The target is an acyl carrier protein from Nocardiaceae, one of a family of small proteins that hold acyl intermediates during biosynthesis. The binder is an antibody Fv, numbered sequentially along each chain.

Target sequence: MTVSDTADRTIAHTVVECINLEVPSVPLDVDRDAELAAYGLNSMKAVEVLFGLEDAFHISIEEDELADDTFVSVQSIVDFLVKEKNVADH

Starting design: VH: EVQLVQSGGDLVQPGGSLRLSCAVSGFDIDKSFLTWVRQAPGRGLEWVSLIYGKIFIRYADSVKGRFTISRDNSKNTLYLQMNSLRVEDTAVYYCARTTGSEGDNYYIQYWGQGTLVTVSS VL: DIQMTQSPSALSASVGDRVTITCQASQDIFNALNWYQQKPGKAPKLLIYDASTLQTGVPSRFSGGGSGTDFTFTISSLQPEDIATYYCHQSWEIPMTFGQGTKVELK

The predicted pose of the binder on its target:
């Protein structure tokens, strides 16, 4: 396992924990590509998850940085954090 | 004790502007969904706008581009700036705090007392 | 947008009657459905959230049920102080929407 693979998995794990805190019906082992809306993630819960992510990763997220599909899955959130916010594993 | 105390209602002409204020106490204004809901005379309830944190802001289509929701955390006050007012904006305006349930629902537990805005020539 | 259709728009009933109001969502909203009571000149008051959970301090004669798209609100034994307009409300997605209301009057 490379350092990059470990970092990616750590980010995804933190994302899932933030989601599970706000939407307990999303299991901690959810498929990274599963549609989160099917588990009960609605637009207002997504906002609470977003602020949890800001706290967990010590970043600031502006609304104009979010696409309509940013919160579709764990993977789309991870992609956003890595590519748009330059999050690295810590 | 949660309280929302409203002010700023008035009679204005079409095309005019008005700012509504909602002084809040008893909760963390920074970490709360704050909402405006209006009710035209003899009509039902209509959601108008919502704010959470600094940047999550949403508007009903009927008011987009004309109304601006904002907050001043130092004064614990929610505002609704209403521009380009129309006769159909005539309503009692309620500010409210929306509470998240453990599930995926949100409900409006705390309401201000309402303030009347009349738009008439 | 999610449309909320409430029935009936008005009803008359006697003290002690069972009153039932229905609310239908245009799409699945799971249990994200709330009920409010509003008396003339007053702000709405939350009675029921999550479709069936009674808010603290609300009398047990009020109840709610349903899930998905079809919801009911029941007053098991109407009291004079229950004369009001009742609204259902969905918060599954923005824009949040209300039913058009049901006015409950004494016969």
């Amino acid at each position: 396992m490379t350092v990059s693979d470990t970092a990616d998995r750590t980010i995804a794990h933190t994302v899932v924990e933030c989601i599970n805190l706000e939407v307990p019906s999303v299991p901690l082992d959810v498929d990274r590509d599963a549609e989160l809306a099917a588990y009960g993630l609605n637009s207002m819960k997504a906002v609470e998850v977003l602020f949890g992510l800001e706290d967990a990763f010590h970043i600031s997220i502006e609304e104009d940085e979010l696409a309509d599909d940013t919160f579709v899955s764990v993977q789309s959130i991870v992609d956003f954090l890595v590519k748009e916010k330059n999050v690295a594993d810590h | 004790e949660v309280q929302l105390v409203q002010s700023g209602g008035d009679l204005v002409q079409p095309g005019g502007s008005l700012r509504l204020s909602c002084a809040v106490s008893g909760f963390d204004i920074d970490k709360s969904f704050l909402t405006w809901v209006r009710q035209a005379p003899g009509r039902g309830l209509e959601w108008v706008s919502l704010i959470y944190g600094k940047i999550f802001i949403r508007y009903a289509d009927s008011v987009k581009g004309r109304f601006t929701i904002s907050r001043d955390n130092s004064k614990n006050t929610l505002y609704l700036q209403m521009n380009s007012l129309r006769v159909e904006d005539t309503a009692v305006y309620y500010c409210a705090r929306t509470t998240g349930s453990e599930g995926d629902n949100y409900y409006i537990q705390y309401w201000g007392q309402g303030t009347l805005v009349t738009v008439s020539s | 947008d999610i449309q909320m259709t409430q029935s009936p728009s008005a009803l008359s009933a006697s003290v002690g009657d069972r009153v039932t109001i229905t609310c239908q969502a245009s799409q699945d909203i799971f249990n994200a459905l709330n009920w409010y009571q509003q008396k003339p000149g007053k702000a709405p008051k939350l009675l029921i959230y999550d479709a069936s959970t009674l808010q603290t301090g609300v009398p047990s004669r009020f109840s709610g049920g349903g899930s998905g798209t079809d919801f009911t609100f029941t007053i098991s034994s109407l009291q004079p102080e229950d004369i009001a307009t009742y609204y259902c409300h969905q918060s599954w997605e923005i824009p949040m929407t209300f039913g058009q209301g049901t006015k409950v009057e004494l016969k």

The site centres on a helical stretch of the target bearing Ser43, Met44, Lys45, Val47, Glu48, Phe51 and Glu54. Around it lie the segments Leu21 to Pro24, Ala37 to Asn42 and Ser60 to Glu63. All structures here are predicted, and each outcome rests on a computed interface score, untested by experiment.

## Trial 1: Heavy-chain 31, 100 and 106

With heavy-chain p.Lys31Phe/p.Gly100Phe/p.Tyr106Glu, predicted affinity decreases. Neither the start nor the variant is placed reliably on the target, so contacts cannot explain the loss. The start remains the working design, which changes only when a trial improves on it.

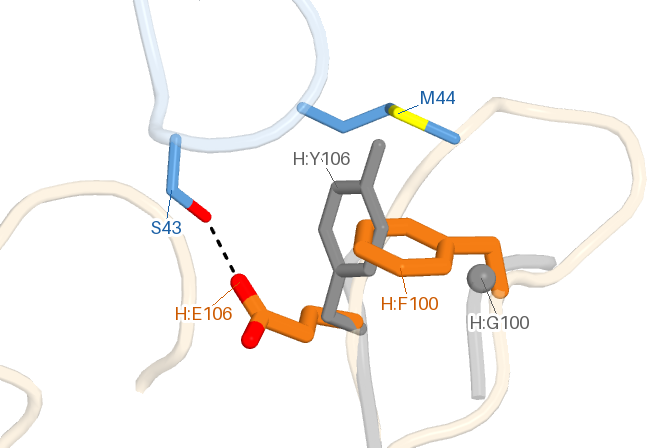
Heavy-chain p.Gly100Phe/p.Tyr106Glu near target Ser43 and Met44, with the old binder laid onto the new pose, old side chains gray, new ones orange and target residues blue. Only one of the repeated predictions is pictured each time, with dashes for its possible hydrogen bonds; the text follows the consensus of the predictions, so the two can differ.

## Trial 2: Heavy-chain 33, 53 and 106

Heavy-chain p.Phe33Tyr/p.Gly53Phe/p.Tyr106Ser is inferior by the score. It adds a hydroxyl in CDR-H1 and a ring in CDR-H2 while removing a ring from CDR-H3, but the binding geometry remains uncertain.

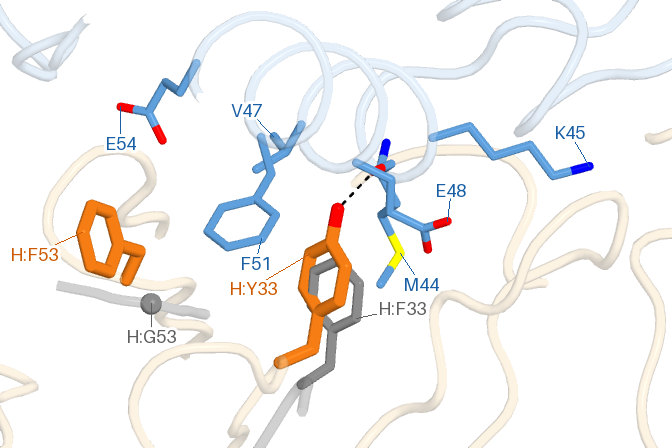
Heavy-chain p.Phe33Tyr/p.Gly53Phe with target Met44, Val47, Glu48 and Phe51.

## Trial 3: Heavy-chain 52 and 106

Heavy-chain p.Tyr52Met/p.Tyr106Lys leaves predicted binding essentially unchanged and is not kept. Flexible side chains replace both aromatics without yielding a trustworthy complex.

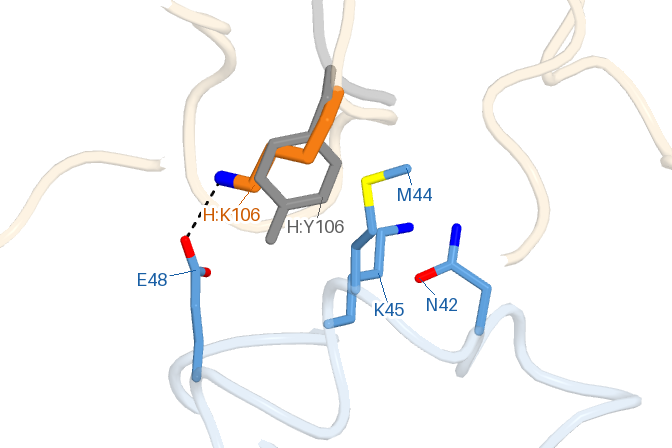
Heavy-chain p.Tyr106Lys near target Met44, Lys45 and Glu48.

## Trial 4: Heavy-chain 52, 101 and 103

The heavy-chain p.Tyr52Lys/p.Ser101Phe/p.Gly103Ala variant is expected to be a weaker binder. Its placement is too doubtful to show whether the new charge or the bulkier CDR-H3 matters.

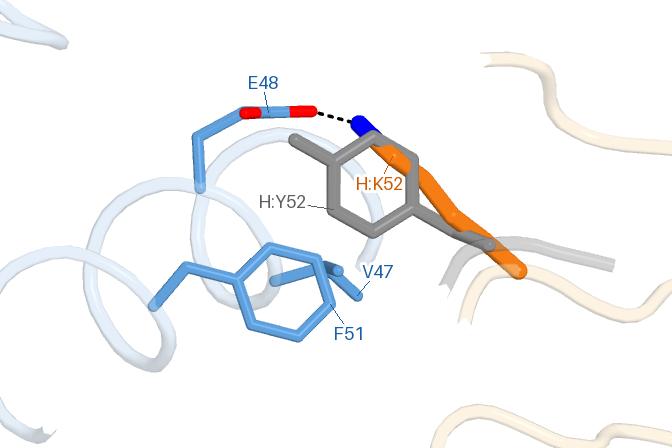
Heavy-chain p.Tyr52Lys with target Val47, Glu48 and Phe51.

## Trial 5: Heavy-chain 52 and 101, light-chain 92

Predicted binding is reduced by heavy-chain p.Tyr52Met/p.Ser101Gln with light-chain p.Trp92Thr. Again there are no dependable contacts to interpret, and the start stands.

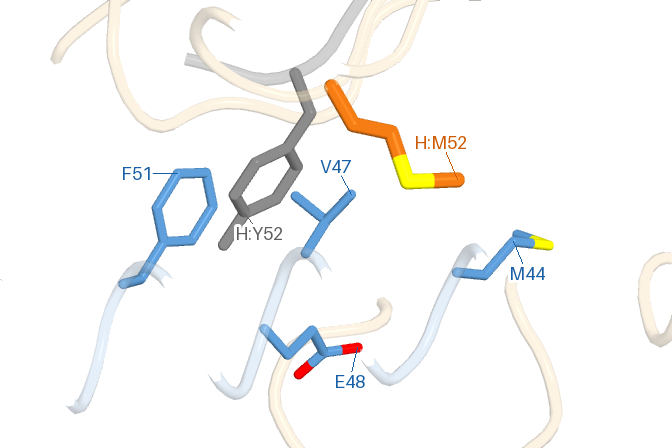
Heavy-chain p.Tyr52Met beside target Val47, Glu48 and Phe51.

## Trial 6: Heavy-chain 55 and 104

With heavy-chain p.Ile55Lys/p.Asp104Lys, predicted affinity increases, and the variant becomes the working design. The complex is now well defined. Heavy-chain Lys55 lies against target Phe51, forms a salt bridge with target Glu54 and hydrogen-bonds to the backbone of target Ile61. The backbone of heavy-chain Lys104 hydrogen-bonds to target Lys45.

Lysine plausibly suits position 55 because its hydrocarbon stem can cover a ring while its tip reaches a carboxylate. Both edits also make the binder more positive toward an acidic site, so neither earns sole credit.

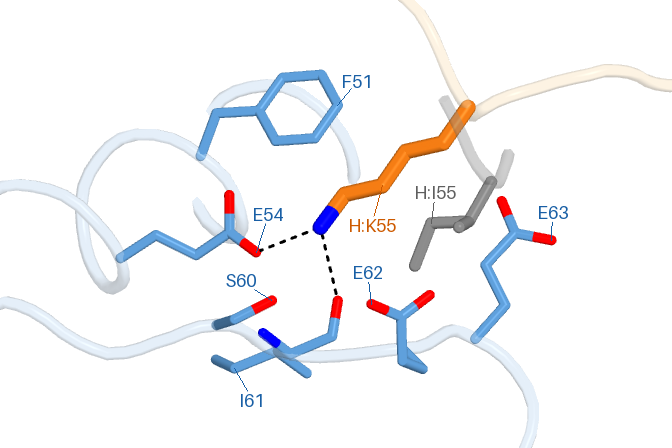
Heavy-chain p.Ile55Lys with target Phe51, Glu54 and Ile61.

## Trial 7: Heavy-chain 52 and 106

Heavy-chain p.Tyr52Arg/p.Tyr106His is superior by the score and is carried forward. Heavy-chain Tyr52 rests against target Val47, Glu48 and Phe51; arginine keeps the contact with the ring and forms a salt bridge with the glutamate. Heavy-chain His106 preserves the tyrosine's packing against target Met44 and Lys45 and its hydrogen bond to target Glu48.

The new charge pair is a likely contributor, although other contacts shift too. The CDR-H3 backbone gains hydrogen bonds to target Leu21 and Glu22, light-chain Phe30 reaches target Gly40, and heavy-chain Lys55 leaves target Phe51.

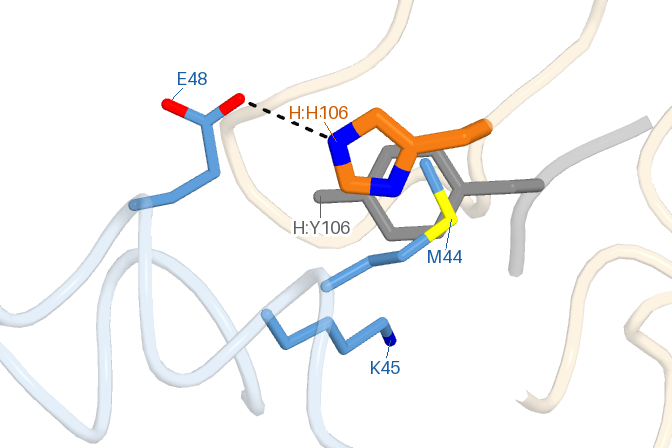
Heavy-chain p.Tyr106His with target Met44, Lys45 and Glu48.

## Trial 8: Heavy-chain 53, light-chain 30

Combining heavy-chain p.Gly53Tyr with light-chain p.Phe30Ser decreases predicted affinity. The tyrosine settles against target Phe51, which glycine only grazes, but the serine loses the phenylalanine's contact with target Gly40. A glycine exposes backbone that a flat ring can cover, and losing that cover may outweigh the gain.

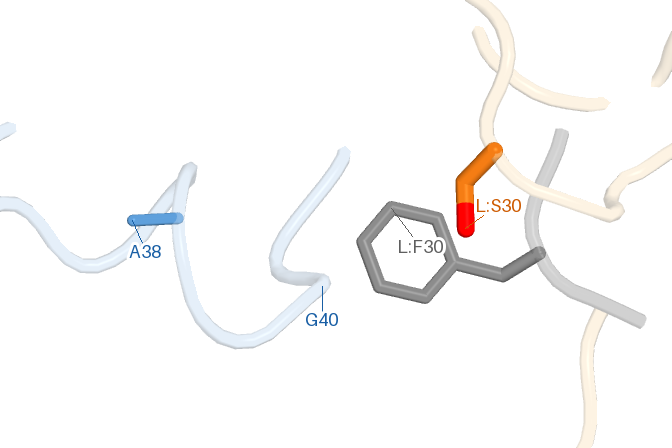
Light-chain p.Phe30Ser near target Ala38 and Gly40.

## Trial 9: Heavy-chain 57, 102 and 103

Heavy-chain p.Ile57Glu/p.Glu102Val/p.Gly103Lys is expected to be a far weaker binder. In the working design, heavy-chain Glu102 and Gly103 make backbone hydrogen bonds to target Glu22 and Leu21 respectively, and heavy-chain Ile57 brushes target Glu63. The variant cannot be placed reliably. Replacing glycine may disturb the loop's shape, and the new glutamate may repel target Glu63, but both ideas are conjecture.

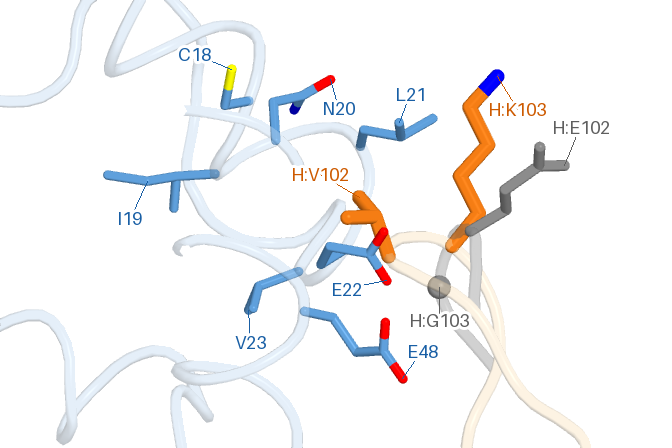
Heavy-chain p.Glu102Val/p.Gly103Lys laid onto the earlier design's pose, near target Leu21 and Glu22.

## Trial 10: Heavy-chain 100, light-chain 91 and 92

With heavy-chain p.Gly100Lys and light-chain p.Ser91Ala/p.Trp92Tyr, predicted binding is improved, and all three edits are kept. Where glycine makes no lasting contact, heavy-chain Lys100 forms salt bridges with target Glu22 and Glu48. Heavy-chain Lys104 now lies along target Glu22 and Pro24, while the loop's backbone bonds to target Leu21 and Glu22 disappear.

Light-chain Ala91 remains marginal, and light-chain Tyr92 still meets target Asn42 but loses a backbone hydrogen bond there and the contact with target Gly40. A positive charge between the carboxylates is therefore the likeliest benefit, though it is not tested alone.

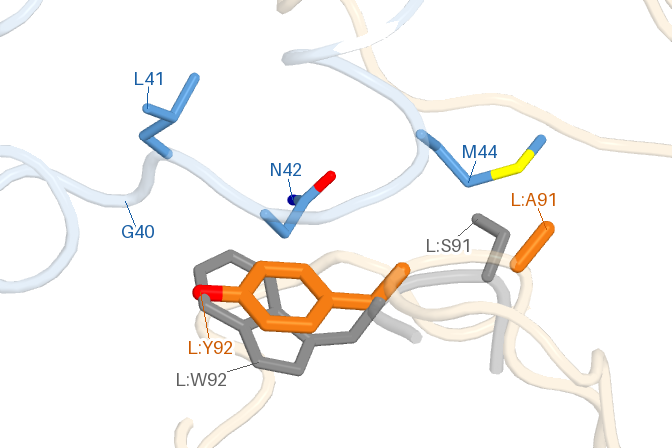
Light-chain p.Ser91Ala/p.Trp92Tyr with target Gly40, Asn42 and Met44.

## Trial 11: Heavy-chain 33, light-chain 30 and 92

Heavy-chain p.Phe33Lys with light-chain p.Phe30Leu/p.Tyr92Phe is inferior by the score. Heavy-chain Lys33 retains contact with target Met44 and Val47 and pairs with target Glu48, and light-chain Phe92 adds a backbone hydrogen bond to target Met44. However, light-chain Leu30 scarcely reaches target Gly40, and heavy-chain Lys55 loses its bond to target Ile61. Target Glu48 already has cationic partners, so another may not repay the cost of placing a charge beside hydrophobic residues.

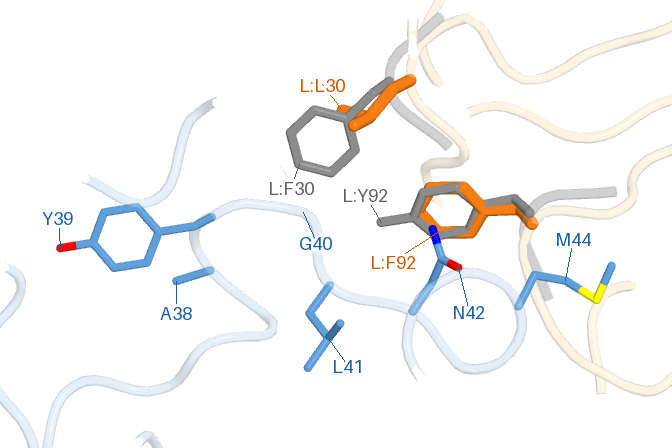
Light-chain p.Phe30Leu/p.Tyr92Phe with target Gly40, Asn42 and Met44.

## Trial 12: Heavy-chain 52 and 58

After heavy-chain p.Arg52Lys/p.Arg58Leu, predicted affinity decreases. Heavy-chain Lys52 keeps target Glu48 and Phe51 but lacks the contact that arginine now makes with target Val47, perhaps because it has no broad guanidinium face. The leucine gives up a salt bridge to target Glu63, and heavy-chain Lys55 again loses its bond to target Ile61.

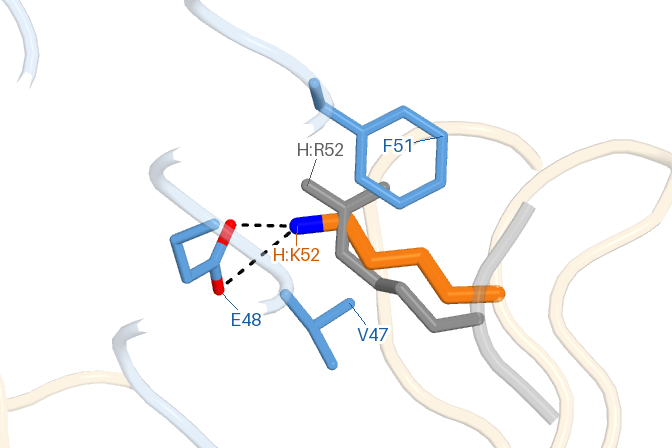
Heavy-chain p.Arg52Lys beside target Val47, Glu48 and Phe51.

## Trial 13: Heavy-chain 56 and 100

Heavy-chain p.Phe56Tyr/p.Lys100His is about level by the score, so the working design stays. The ring at 56 keeps target Val47 and exchanges target Glu63 for Phe51. Histidine gives up lysine's salt bridges but hydrogen-bonds to target Glu22 and still rests on target Glu48. New backbone hydrogen bonds to target Leu21 and Glu63 may compensate.

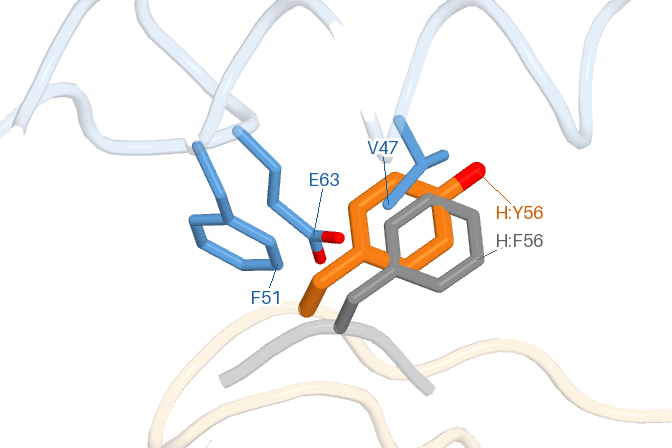
Heavy-chain p.Phe56Tyr with target Val47, Phe51 and Glu63.

## Trial 14: Heavy-chain 57 and 58, light-chain 96

The variant with heavy-chain p.Ile57Thr/p.Arg58Gly and light-chain p.Met96Asn is expected to be a stronger binder and becomes the working design. The arginine's salt bridge to target Glu63 vanishes, but the backbone of heavy-chain Thr57 now hydrogen-bonds to that residue. Light-chain Asn96 only skims target Met44, while heavy-chain Leu50 and light-chain Ile94 gain packing against target Met44 and Ser43 respectively. The smaller side chains may let their neighbours seat more closely.

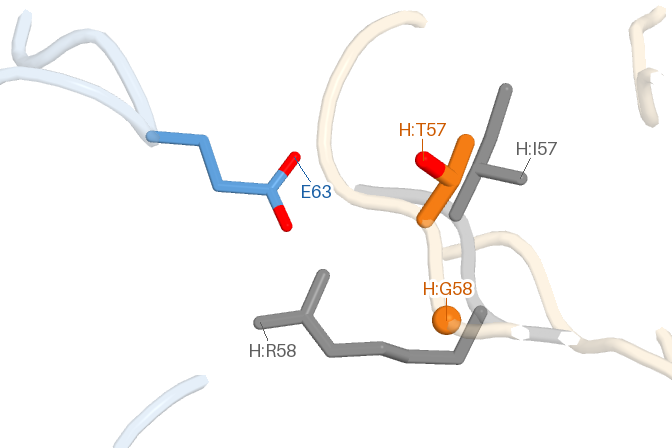
Heavy-chain p.Ile57Thr/p.Arg58Gly beside target Glu63.

## Trial 15: Heavy-chain 100 and 106, light-chain 93

With heavy-chain p.Lys100Tyr/p.His106Leu and light-chain p.Glu93Tyr, predicted binding is greatly reduced. The edits replace the lysine bridging target Glu22 and Glu48, the histidine lying against target Met44 and Glu48, and the glutamate hydrogen-bonded to target Ser43. Losing these polar groups together is a plausible cause, but the variant's structure is too uncertain to confirm it.

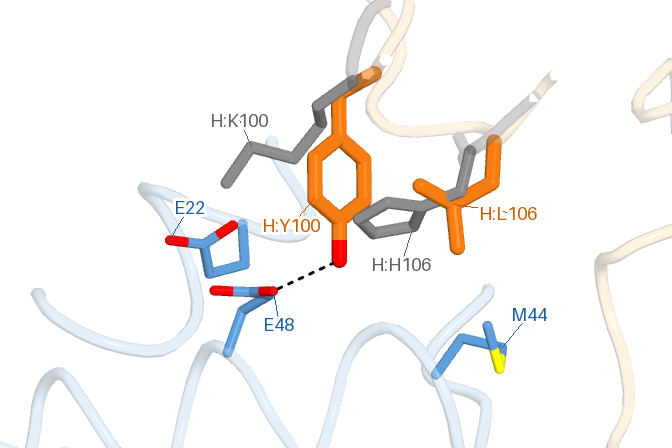
Heavy-chain p.Lys100Tyr/p.His106Leu with target Glu22, Met44 and Glu48.

## Trial 16: Light-chain 94 and 96

Light-chain p.Ile94Thr/p.Asn96Thr decreases predicted affinity. Light-chain Thr94 keeps the backbone hydrogen bond to target Ser43 but loses isoleucine's packing against target Ser43 and Met44, and light-chain Thr96 makes no persistent contact. Light-chain Glu93 also loses its bonds to target Ser43, and heavy-chain Lys55 its salt bridge to target Glu62. The larger hydrophobic side chain may help hold CDR-L3 in place.

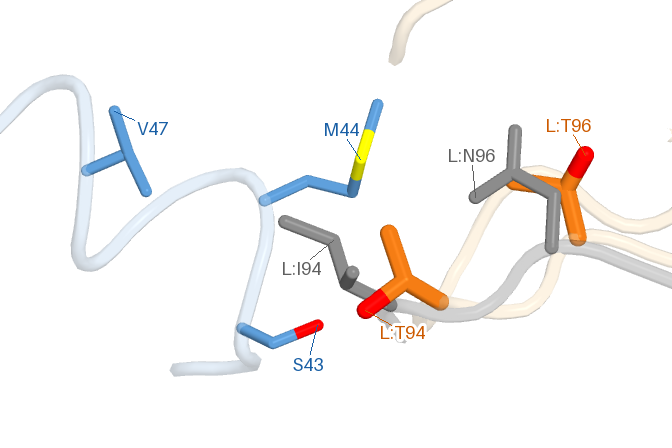
Light-chain p.Ile94Thr/p.Asn96Thr with target Ser43, Met44 and Val47.

## What the target wants

The best design is that of trial 14, far superior to the start by the score and with a confidently predicted interface. It carries heavy-chain p.Tyr52Arg/p.Ile55Lys/p.Ile57Thr/p.Arg58Gly/p.Gly100Lys/p.Asp104Lys/p.Tyr106His and light-chain p.Ser91Ala/p.Trp92Tyr/p.Met96Asn.

Final design: VH: EVQLVQSGGDLVQPGGSLRLSCAVSGFDIDKSFLTWVRQAPGRGLEWVSLIRGKKFTGYADSVKGRFTISRDNSKNTLYLQMNSLRVEDTAVYYCARTTKSEGKNHYIQYWGQGTLVTVSS VL: DIQMTQSPSALSASVGDRVTITCQASQDIFNALNWYQQKPGKAPKLLIYDASTLQTGVPSRFSGGGSGTDFTFTISSLQPEDIATYYCHQAYEIPNTFGQGTKVELK

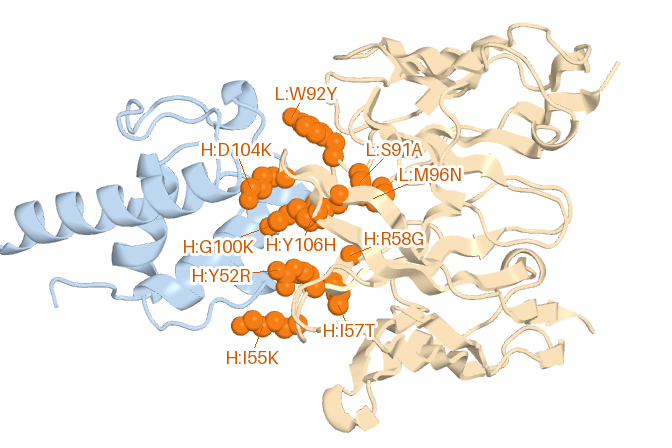
The whole final complex, target pale blue and binder pale orange, with side chains that differ from the start as orange spheres.

The predictions favor long cationic side chains facing the target's glutamates: heavy-chain Arg52 at target Glu48, heavy-chain Lys55 at target Glu54 and Glu62, and heavy-chain Lys100 between target Glu22 and Glu48, where histidine may also serve. They favor rings and hydrophobic groups over target Met44, Val47 and Phe51, supplied by heavy-chain Phe33, Leu50, Phe56 and His106. In the light chain they favor aromatics at 30 and 92 for target Gly40 and Asn42, a hydrogen-bond acceptor at 93 for target Ser43, and a bulky aliphatic residue at 94 for target Met44.

Because the edits come in groups, the cautions are tentative. The predictions argue against shrinking light-chain Phe30 or Ile94, charging heavy-chain position 33, placing an acid near target Glu63, replacing heavy-chain Gly103, or removing several polar anchors at once. Salt bridges alone are a poor guide: a design can add one and fare worse, or surrender one and fare better as the surrounding packing improves.